Engineer: The target is an excisionase-family DNA binding domain-containing protein from Alphaproteobacteria: MTDFNKTQSPIAVSPNEAARLAGVGRTTLYAALATGELKSLKIGTRRLIKVTAIHDWLQLNEQRNGG

The starting antibody Fv, numbered sequentially along each chain, is: VH: QVQLVQSGAEVKKPGSSVKVSCKASGYTFDEYAYSWVRQAPGQGLEYLGIILAEEGEAQYNEKFKGRVTITADKSTSTAYMELSSLRSEDTAVYYCAREQGFDGSLYSEKNVWGQGTMVTVSS VL: DVVMTQSPLSLPVTLGQPASISCRSSQSLLSRNGDNLLYWFQQRPGQSPRRLIYKASNRDSGVPDRFSGSGSGTDFTLKISRVEAEDVGVYYCMQKLQLPLTFGQGTKLEIK

Folding the sequences together gives this model.
């Protein structure tokens, strides 16, 4: 259930760290932010990316076979 | 109240550079991305590039590779576009536009464009 | 780059009659989460562009009900159910699936 998944705060990282964790280049990550394909949030004066958003983005980028 | 105000019209010679400013007011500037779009007289819209204001990270249309530089100054809530090596075909109205915020659907509900800056390149 | 093609490029319309503008993309604009990343803009004479429709079919706040967007994938349509004098201007479609952002050529709507 979604409520159980919210008992822990999501880990959020900087865009540079998100690129490193995702295994993509900086240009690819920032293009995804600019178009809105990769979701982010502002905490204080910084853009942060939830690790769950990175996972969702990477799964959405994978080719899916079979149905 | 939410608005983008651009710098005034410019007349330039071929080979020179122009830098257009785009100042935000009425909202938090660095929560958004800003695009630059131009329109030659009687022509359509052409994208130059986009910047994420928080990071200062810019992406450019490769058509303008090497000639366009887009920057953001968070302390003055102002985005800038600089176009170098000007040619007569660069004569256009240059617009800045606020794009989506951090969560594209949540922060971009109001579309905001600057008033445009006419740049005339005459030989 | 994603090529955006509009038709017609010139659209004379009698007041009170419907208008329809087509936009076709060189590749599907359907994002992985099911949104069509297609946007419609209106540029009235002497003014900056104004967004009318986001994600193919959603009207922006303050846009009259007579404007509607439809379509999916590569084929999209902007419709005005009854054209009013204030609708004169140029209409552009734009894709936001990938950079660079690209626009259609524009459709000039005029009252005949």
């Amino acid at each position: 259930m979604t409520d159980f998944n919210k008992t822990q705060s999501p880990i959020a990282v900087s865009p540079n760290e998100a690129a490193r964790l995702a295994g993509v280049g900086r240009t690819t990550l920032y293009a995804a932010l600019a178009t809105g394909e990769l979701k982010s949030l502002k905490i204080g004066t910084r853009r942060l990316i939830k690790v769950t958003a990175i996972h969702d983005w990477l799964q959405l980028n994978e080719q899916r076979n079979g149905g | 109240q939410v608005q983008l105000v651009q710098s005034g019209a410019e007349v330039k010679k071929p080979g020179s550079s122009v830098k257009v400013s785009c100042k935000a007011s009425g909202y938090t500037f660095d929560e958004y991305a800003y695009s630059w779009v131009r329109q030659a007289p009687g022509q359509g819209l052409e994208y130059l590039g986009i910047i994420l204001a928080e990071e200062g990270e810019a992406q450019y249309n490769e058509k303008f590779k090497g000639r366009v530089t887009i920057t953001a100054d968070k302390s003055t809530s102002t985005a800038y576009m600089e176009l170098s090596s000007l040619r007569s075909e660069d004569t256009a109205v240059y617009y800045c536009a606020r794009e989506q915020g951090f969560d594209g659907s949540l922060y971009s509900e109001k579309n905001v464009w600057g008033q445009g800056t006419m740049v005339t390149v005459s030989s | 780059d994603v090529v955006m093609t509009q038709s017609p490029l010139s659209l004379p319309v009698t007041l009170g009659q419907p208008a329809s503008i087509s936009c076709r993309s060189s590749q599907s604009l359907l994002s992985r989460n099911g949104d069509n990343l297609l946007y419609w803009f209106q540029q009235r004479p002497g003014q900056s562009p104004r967004r009318l429709i986001y994600k193919a079919s959603n009207r922006d706040s303050g846009v009259p009900d007579r404007f509607s967007g439809s379509g999916s994938g590569t084929d999209f349509t902007l419709k005005i159910s009854r054209v009013e004098a204030e609708d004169v201007g140029v209409y552009y479609c734009m894709q936001k699936l990938q950079l660079p952002l690209t626009f259609g050529q524009g459709t000039k709507l005029e009252i005949k």

Analyst: All structures and effects on binding here are computational predictions, not measurements.

Engineer: What does light-chain K96H/L97Y do?

Analyst: Predicted binding is reduced, so the starting design remains the incumbent. In CDR-L3, Lys96 grazes target Ala34 and Thr35, while Leu97 grazes target Thr35 and Glu37. The new design cannot be placed reliably on the target. Rings may fit poorly here, but neither replacement can be blamed individually.

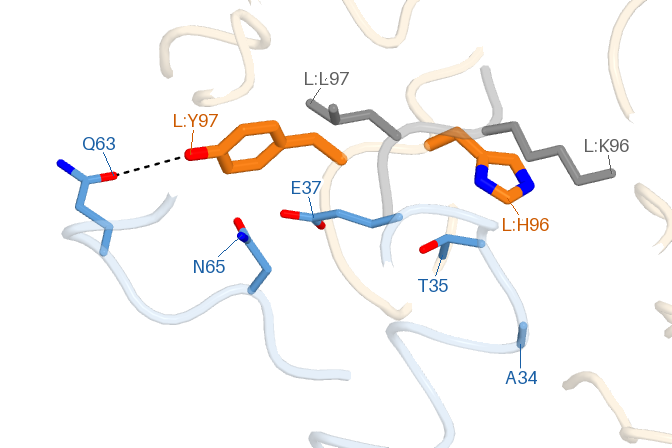
Light-chain K96H/L97Y near target Ala34, Thr35 and Glu37, with old side chains gray, new ones orange and target residues blue. Only one of the repeated predictions is pictured each time, with dashes for its possible hydrogen bonds; the text goes by what most predictions agree on, which may be fewer bonds.

Engineer: What about heavy-chain E55K/E57D with light-chain L99Y?

Analyst: That reduces predicted binding. In CDR-H2, Glu55 and Glu57 form salt bridges with target Arg47 and Arg26, respectively, and light-chain Leu99 rests against target Ala31 and Thr35. No dependable pose emerges afterward. Lysine facing an arginine, a shorter acid and a bulky tyrosine are all plausible causes.

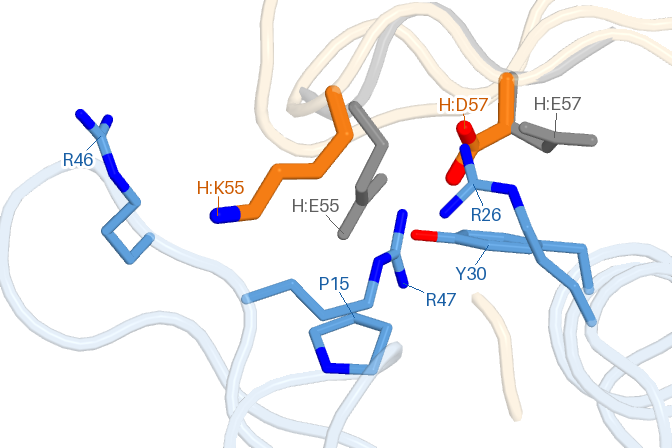
Heavy-chain E55K/E57D laid onto the earlier pose, near target Arg26, Tyr30 and Arg47.

Engineer: And light-chain Q98T?

Analyst: Predicted binding is essentially unchanged, and the incumbent stays. Glutamine and threonine both merely brush target Thr35, suggesting that this CDR-L3 side chain contributes little.

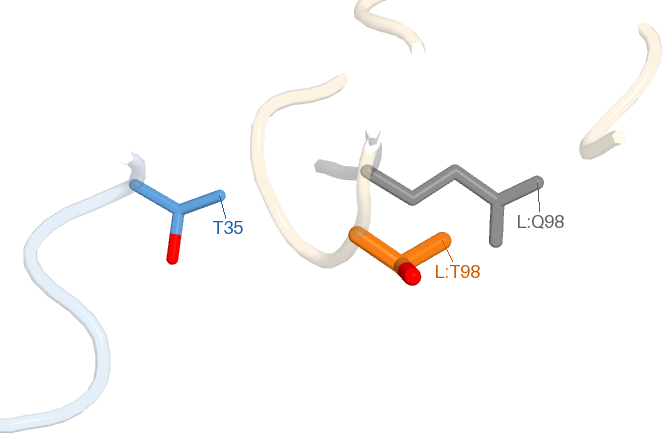
Light-chain Q98T beside target Thr35.

Engineer: How does heavy-chain E31T/F102K/D103I fare?

Analyst: It has reduced predicted binding. Glu31 in CDR-H1 pairs with target Lys42. In CDR-H3, Phe102 lies against target Lys42 and Arg47 and hydrogen-bonds through its backbone to target Ser40, which Asp103 skims. The new contacts are uncertain, but removing two acids and adding a lysine probably suits this positive patch poorly.

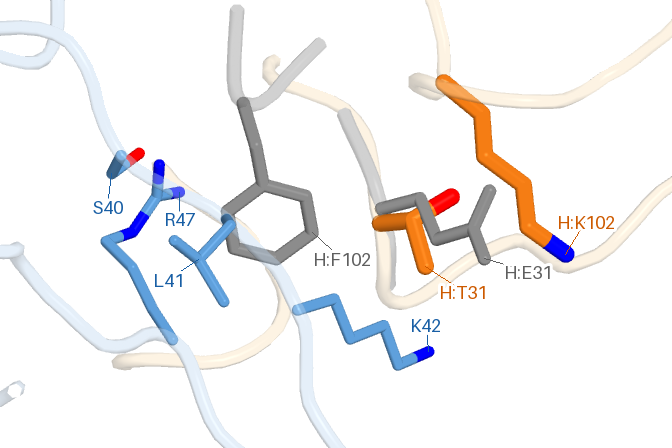
Heavy-chain E31T/F102K laid onto the earlier pose, near target Ser40, Lys42 and Arg47.

Engineer: What comes of heavy-chain E57V/Q59N with light-chain R32S?

Analyst: Predicted binding stays about level, so none is kept. Heavy-chain Val57 retains contact with target Tyr30 but loses the Arg26 salt bridge, and the shorter Asn59 hardly reaches target Thr27. In CDR-L1, Ser32 preserves the arginine's contact with target Leu60, adding Asp56, Trp57 and a hydrogen bond to the Glu37 backbone. Gains and losses may cancel.

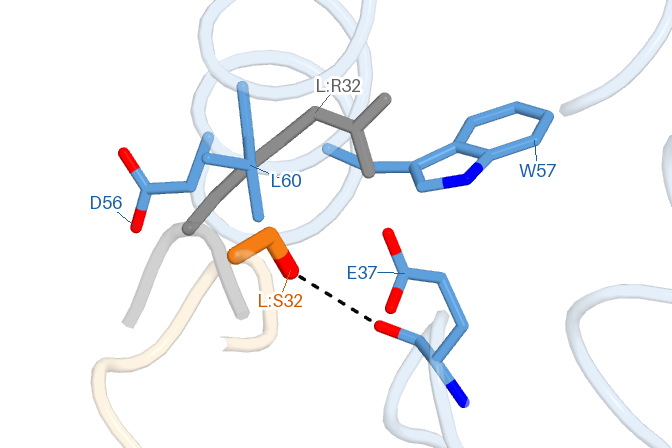
Light-chain R32S, with the old binder laid onto the new pose, near target Glu37, Asp56, Trp57 and Leu60.

Engineer: What about light-chain L37V?

Analyst: Predicted binding improves, making this design the incumbent. The CDR-L1 leucine has no consistent target contact, and valine only grazes target Glu37. That hardly explains the gain, though a smaller, beta-branched side chain might help the loop settle.

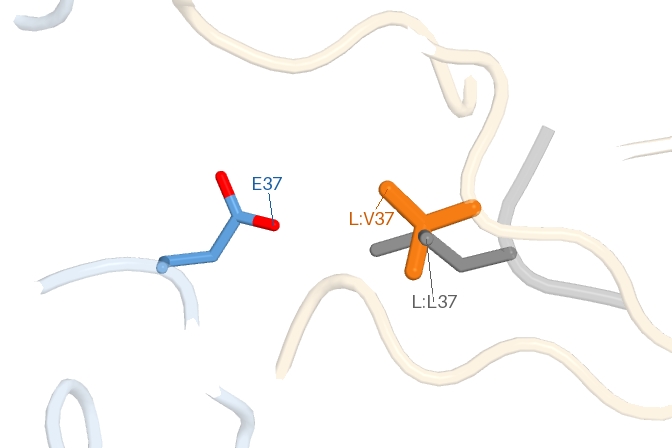
Light-chain L37V near target Glu37.

Engineer: And heavy-chain A33H on that background?

Analyst: Predicted binding is greatly improved, and the replacement is carried forward. Alanine at this CDR-H1 position makes no lasting target contact, whereas histidine reaches Ala34 on a target helix. CDR-H2 contacts also change: Glu54 meets target Lys42 and takes over the Arg47 salt bridge from Glu55, which now hydrogen-bonds to target Tyr30. Heavy-chain Ile50 and Leu52 lose contact with target Ala34 and Leu33, respectively. Histidine plausibly fills a gap and helps position the neighboring acids.

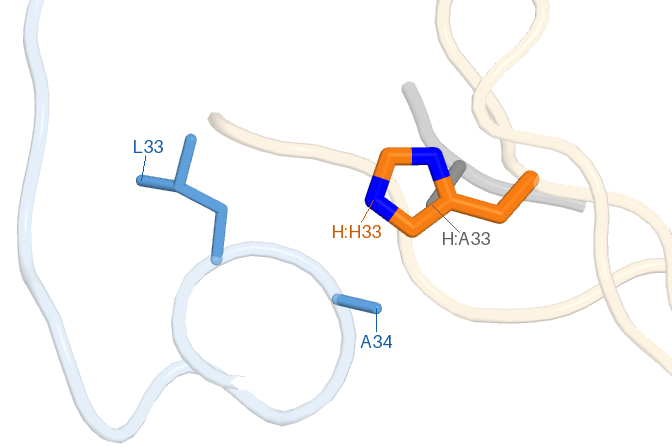
Heavy-chain A33H beside target Leu33 and Ala34.

Engineer: What happens with heavy-chain L52M/Q59N/D103E?

Analyst: This improves predicted binding and becomes the incumbent. Met52 covers target Tyr30 and Ala34 as leucine does, and Glu103 keeps the salt bridge that Asp103 by now makes with target Arg47. Asn59 loses glutamine's hydrogen bond to the target Thr27 backbone. Elsewhere, heavy-chain Glu55 pairs with Arg47 again, the light-chain Leu30 backbone bonds to target Arg64, and light-chain Leu97 meets target Glu37. The benefit may be indirect, and no single replacement earns the credit.

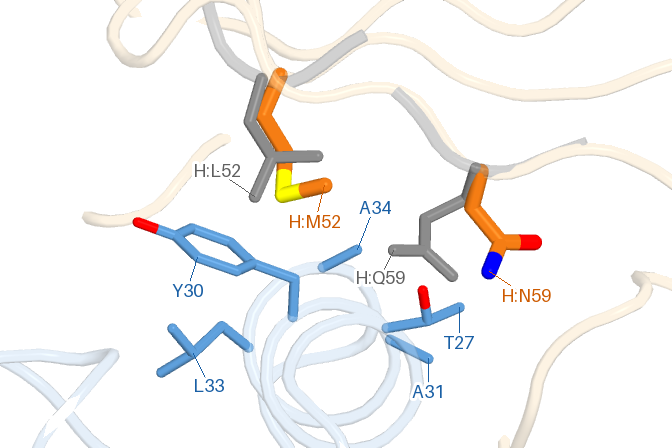
Heavy-chain L52M/Q59N near target Thr27, Tyr30, Ala31 and Ala34.

Engineer: How about heavy-chain H33Y/E57Y with light-chain K96A?

Analyst: Predicted binding is sharply reduced. The design gives up the histidine against target Ala34, the glutamate paired with target Arg26, and a lysine's faint contact with target Thr35. Its placement is too uncertain to describe, so crowding by the tyrosines and the missing salt bridge are only possible explanations.

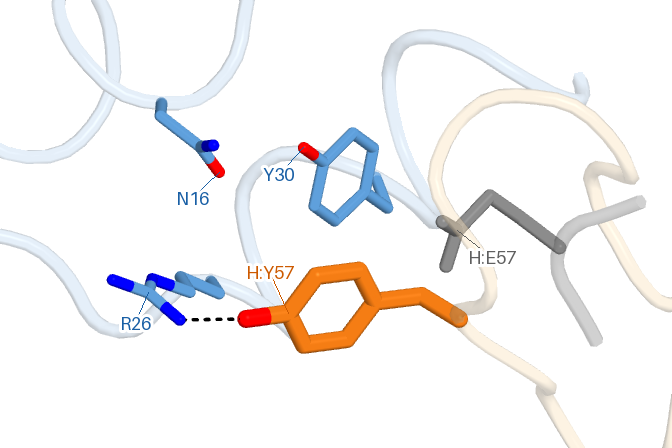
Heavy-chain E57Y near target Asn16, Arg26 and Tyr30.

Engineer: What does heavy-chain H33F do alone?

Analyst: It greatly reduces predicted binding. Phenylalanine still touches target Ala34 and adds Leu33, but the antibody shifts. Heavy-chain Glu31 and Ile50 gain contacts, while Met52, Glu54 and Glu55 no longer rest against target Ala34, Lys42 and Arg47, respectively. The larger, nonpolar ring seems to disturb how CDR-H2 sits.

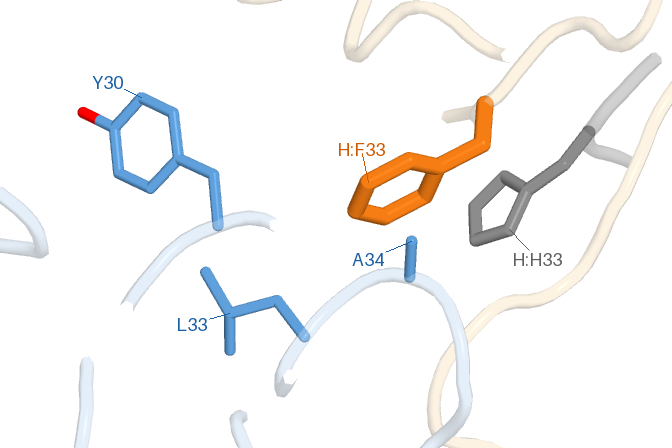
Heavy-chain H33F beside target Tyr30, Leu33 and Ala34.

Engineer: And heavy-chain E55D?

Analyst: There is no appreciable change in predicted binding, so Glu55 stays. Aspartate trades glutamate's packing and its salt bridge with target Arg47 for a hydrogen bond to target Tyr30. That bridge appears dispensable, perhaps because other heavy-chain acids also face the arginine.

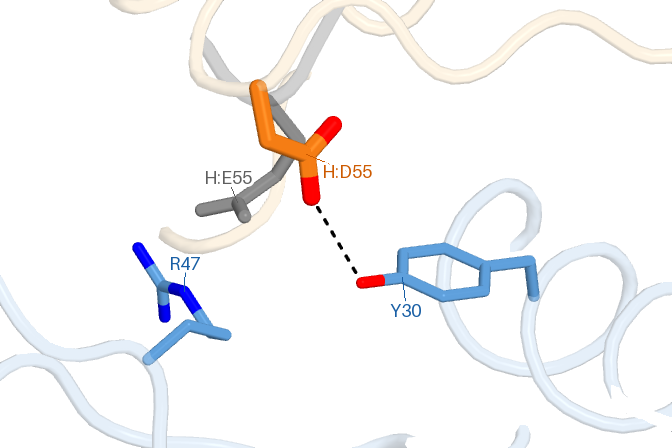
Heavy-chain E55D near target Tyr30 and Arg47.

Engineer: What is the result of heavy-chain H33N?

Analyst: Predicted binding is reduced. Asparagine hydrogen-bonds to the backbone of target Ala34 in place of histidine's packing. Heavy-chain Ile50 and Met52 gain contacts, but Glu54 loses its packing with target Lys42 and its bridge to Arg47. Since alanine and phenylalanine also trail histidine, a compact, polar ring seems to fit best.

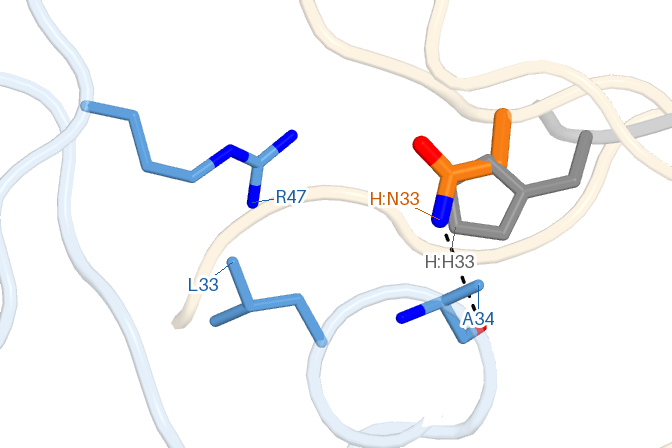
Heavy-chain H33N near target Leu33, Ala34 and Arg47.

Engineer: How does heavy-chain E57Q with light-chain L99F compare?

Analyst: The pair reduces predicted binding. Heavy-chain Gln57 stays against target Tyr30 but offers Arg26 a hydrogen bond instead of a salt bridge. Light-chain Phe99 touches target Ala31 but loses leucine's contact with Thr35, and light-chain Leu30 and Leu97 lose their links to target Arg64 and Glu37. Either the missing charge or the added bulk could be responsible.

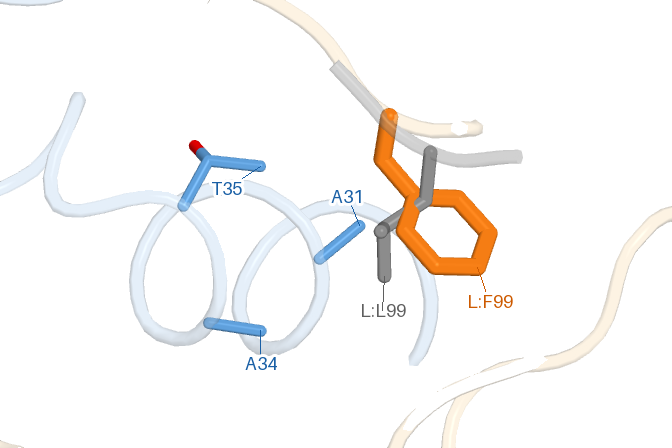
Light-chain L99F beside target Ala31, Ala34 and Thr35.

Engineer: What about heavy-chain E57M/F102N with light-chain R32E?

Analyst: A large reduction in predicted binding follows. Heavy-chain Met57 touches target Arg26 without pairing charges, and Asn102 keeps target Arg47 but loses phenylalanine's contact with Leu33. In the incumbent, light-chain Arg32 hydrogen-bonds to the backbone of target Gly36 and Glu37. Glutamate loses those bonds and sits near target Asp56, where repulsion is likely. All three replacements may contribute.

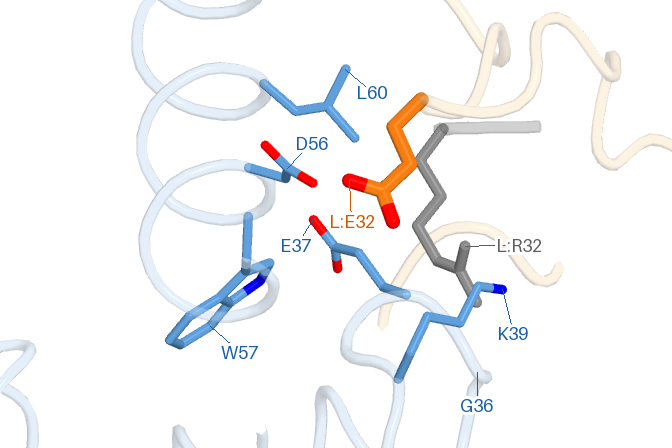
Light-chain R32E near target Gly36, Glu37, Lys39, Asp56 and Leu60.

Engineer: And heavy-chain E55W with light-chain L30E?

Analyst: Here predicted binding is reduced. Tryptophan spreads across target Pro15, Tyr30, Leu33 and Arg47 but cannot form glutamate's salt bridge, and heavy-chain Glu54 loses its own bridge to target Lys42. Light-chain Glu30 only skims the target, without leucine's backbone hydrogen bond to Arg64. The extra nonpolar contact apparently fails to repay these polar losses.

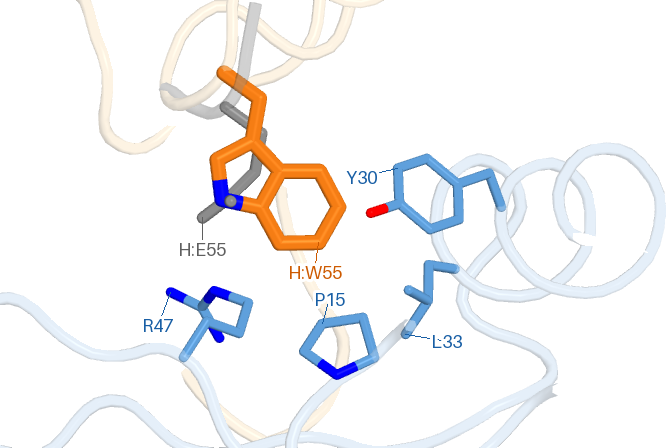
Heavy-chain E55W near target Pro15, Tyr30, Leu33 and Arg47.

Engineer: What does light-chain R32G do?

Analyst: It leaves predicted binding about the same, and the incumbent stands. Glycine gives up arginine's hydrogen bonds to the target loop, leaving glancing contacts with target Glu37, Leu60 and Arg64. It also removes a positive charge beside target Lys39, which may offset the loss.

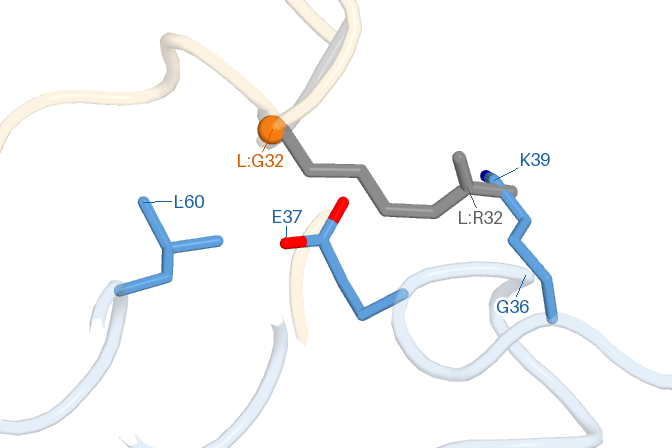
Light-chain R32G near target Gly36, Glu37, Lys39 and Leu60.

Engineer: How about heavy-chain N59Q with light-chain S31G?

Analyst: Predicted binding is improved, and both are kept. The longer heavy-chain Gln59 again hydrogen-bonds to the target Thr27 backbone and lies against Tyr30 and Ala31, where asparagine scarcely reaches. Light-chain Gly31, like serine, makes only faint contacts, but its neighbor Arg32 gains a backbone hydrogen bond to target Glu37. Heavy-chain Glu103 loses its bridge to target Arg47. Glutamine's reach, glycine's flexibility or both could explain the gain.

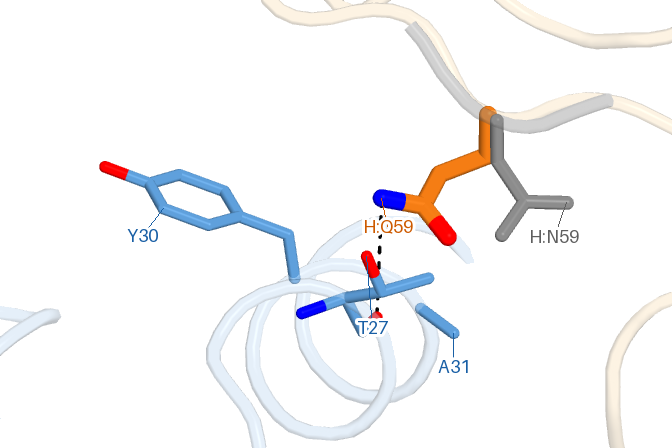
Heavy-chain N59Q beside target Thr27, Tyr30 and Ala31.

Engineer: Which design is best overall?

Analyst: This incumbent, carrying heavy-chain A33H/L52M/D103E and light-chain S31G/L37V, with heavy-chain Gln59 restored. Its predicted binding is greatly improved over the start, and its interface is modelled with confidence: VH: QVQLVQSGAEVKKPGSSVKVSCKASGYTFDEYHYSWVRQAPGQGLEYLGIIMAEEGEAQYNEKFKGRVTITADKSTSTAYMELSSLRSEDTAVYYCAREQGFEGSLYSEKNVWGQGTMVTVSS VL: DVVMTQSPLSLPVTLGQPASISCRSSQSLLGRNGDNVLYWFQQRPGQSPRRLIYKASNRDSGVPDRFSGSGSGTDFTLKISRVEAEDVGVYYCMQKLQLPLTFGQGTKLEIK

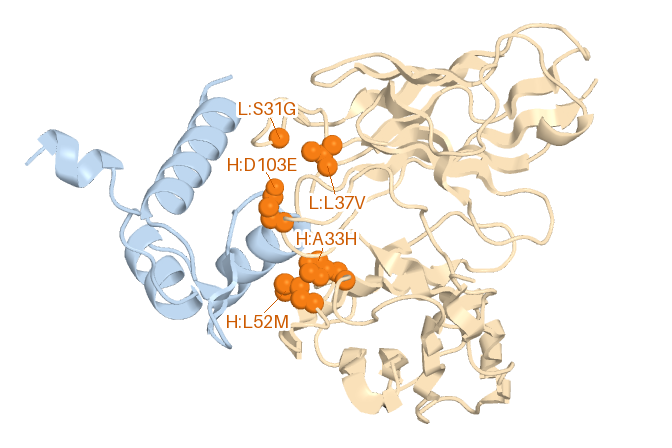
The whole final complex, with the target pale blue, the binder pale orange and side chains that differ from the start as orange spheres.

Engineer: What does this target want from a binder?

Analyst: The predictions most clearly favor histidine at heavy-chain 33, against target Ala34. They also favor acids facing the target's basic residues: heavy-chain Glu54 and Glu55 toward Lys42 and Arg47, with aspartate tolerated at 55, and probably Glu57 toward Arg26, although one design loses that bridge without net cost.

Hydrophobic contact comes from heavy-chain Met52 and light-chain Leu99 along the target helix around Ala34, and from heavy-chain Phe102 against target Arg47. Heavy-chain Gln59 has the length to reach that helix's backbone. In CDR-L1, valine is preferred to leucine at 37, and position 32 accepts arginine or glycine.

The predictions disfavor alanine, asparagine and especially phenylalanine at heavy-chain 33. Less certainly, because the evidence comes from combined replacements, they discourage lysines facing the basic patch, acids at light-chain 30 and 32, and bulky aromatics at heavy-chain 55 and 57 or in CDR-L3.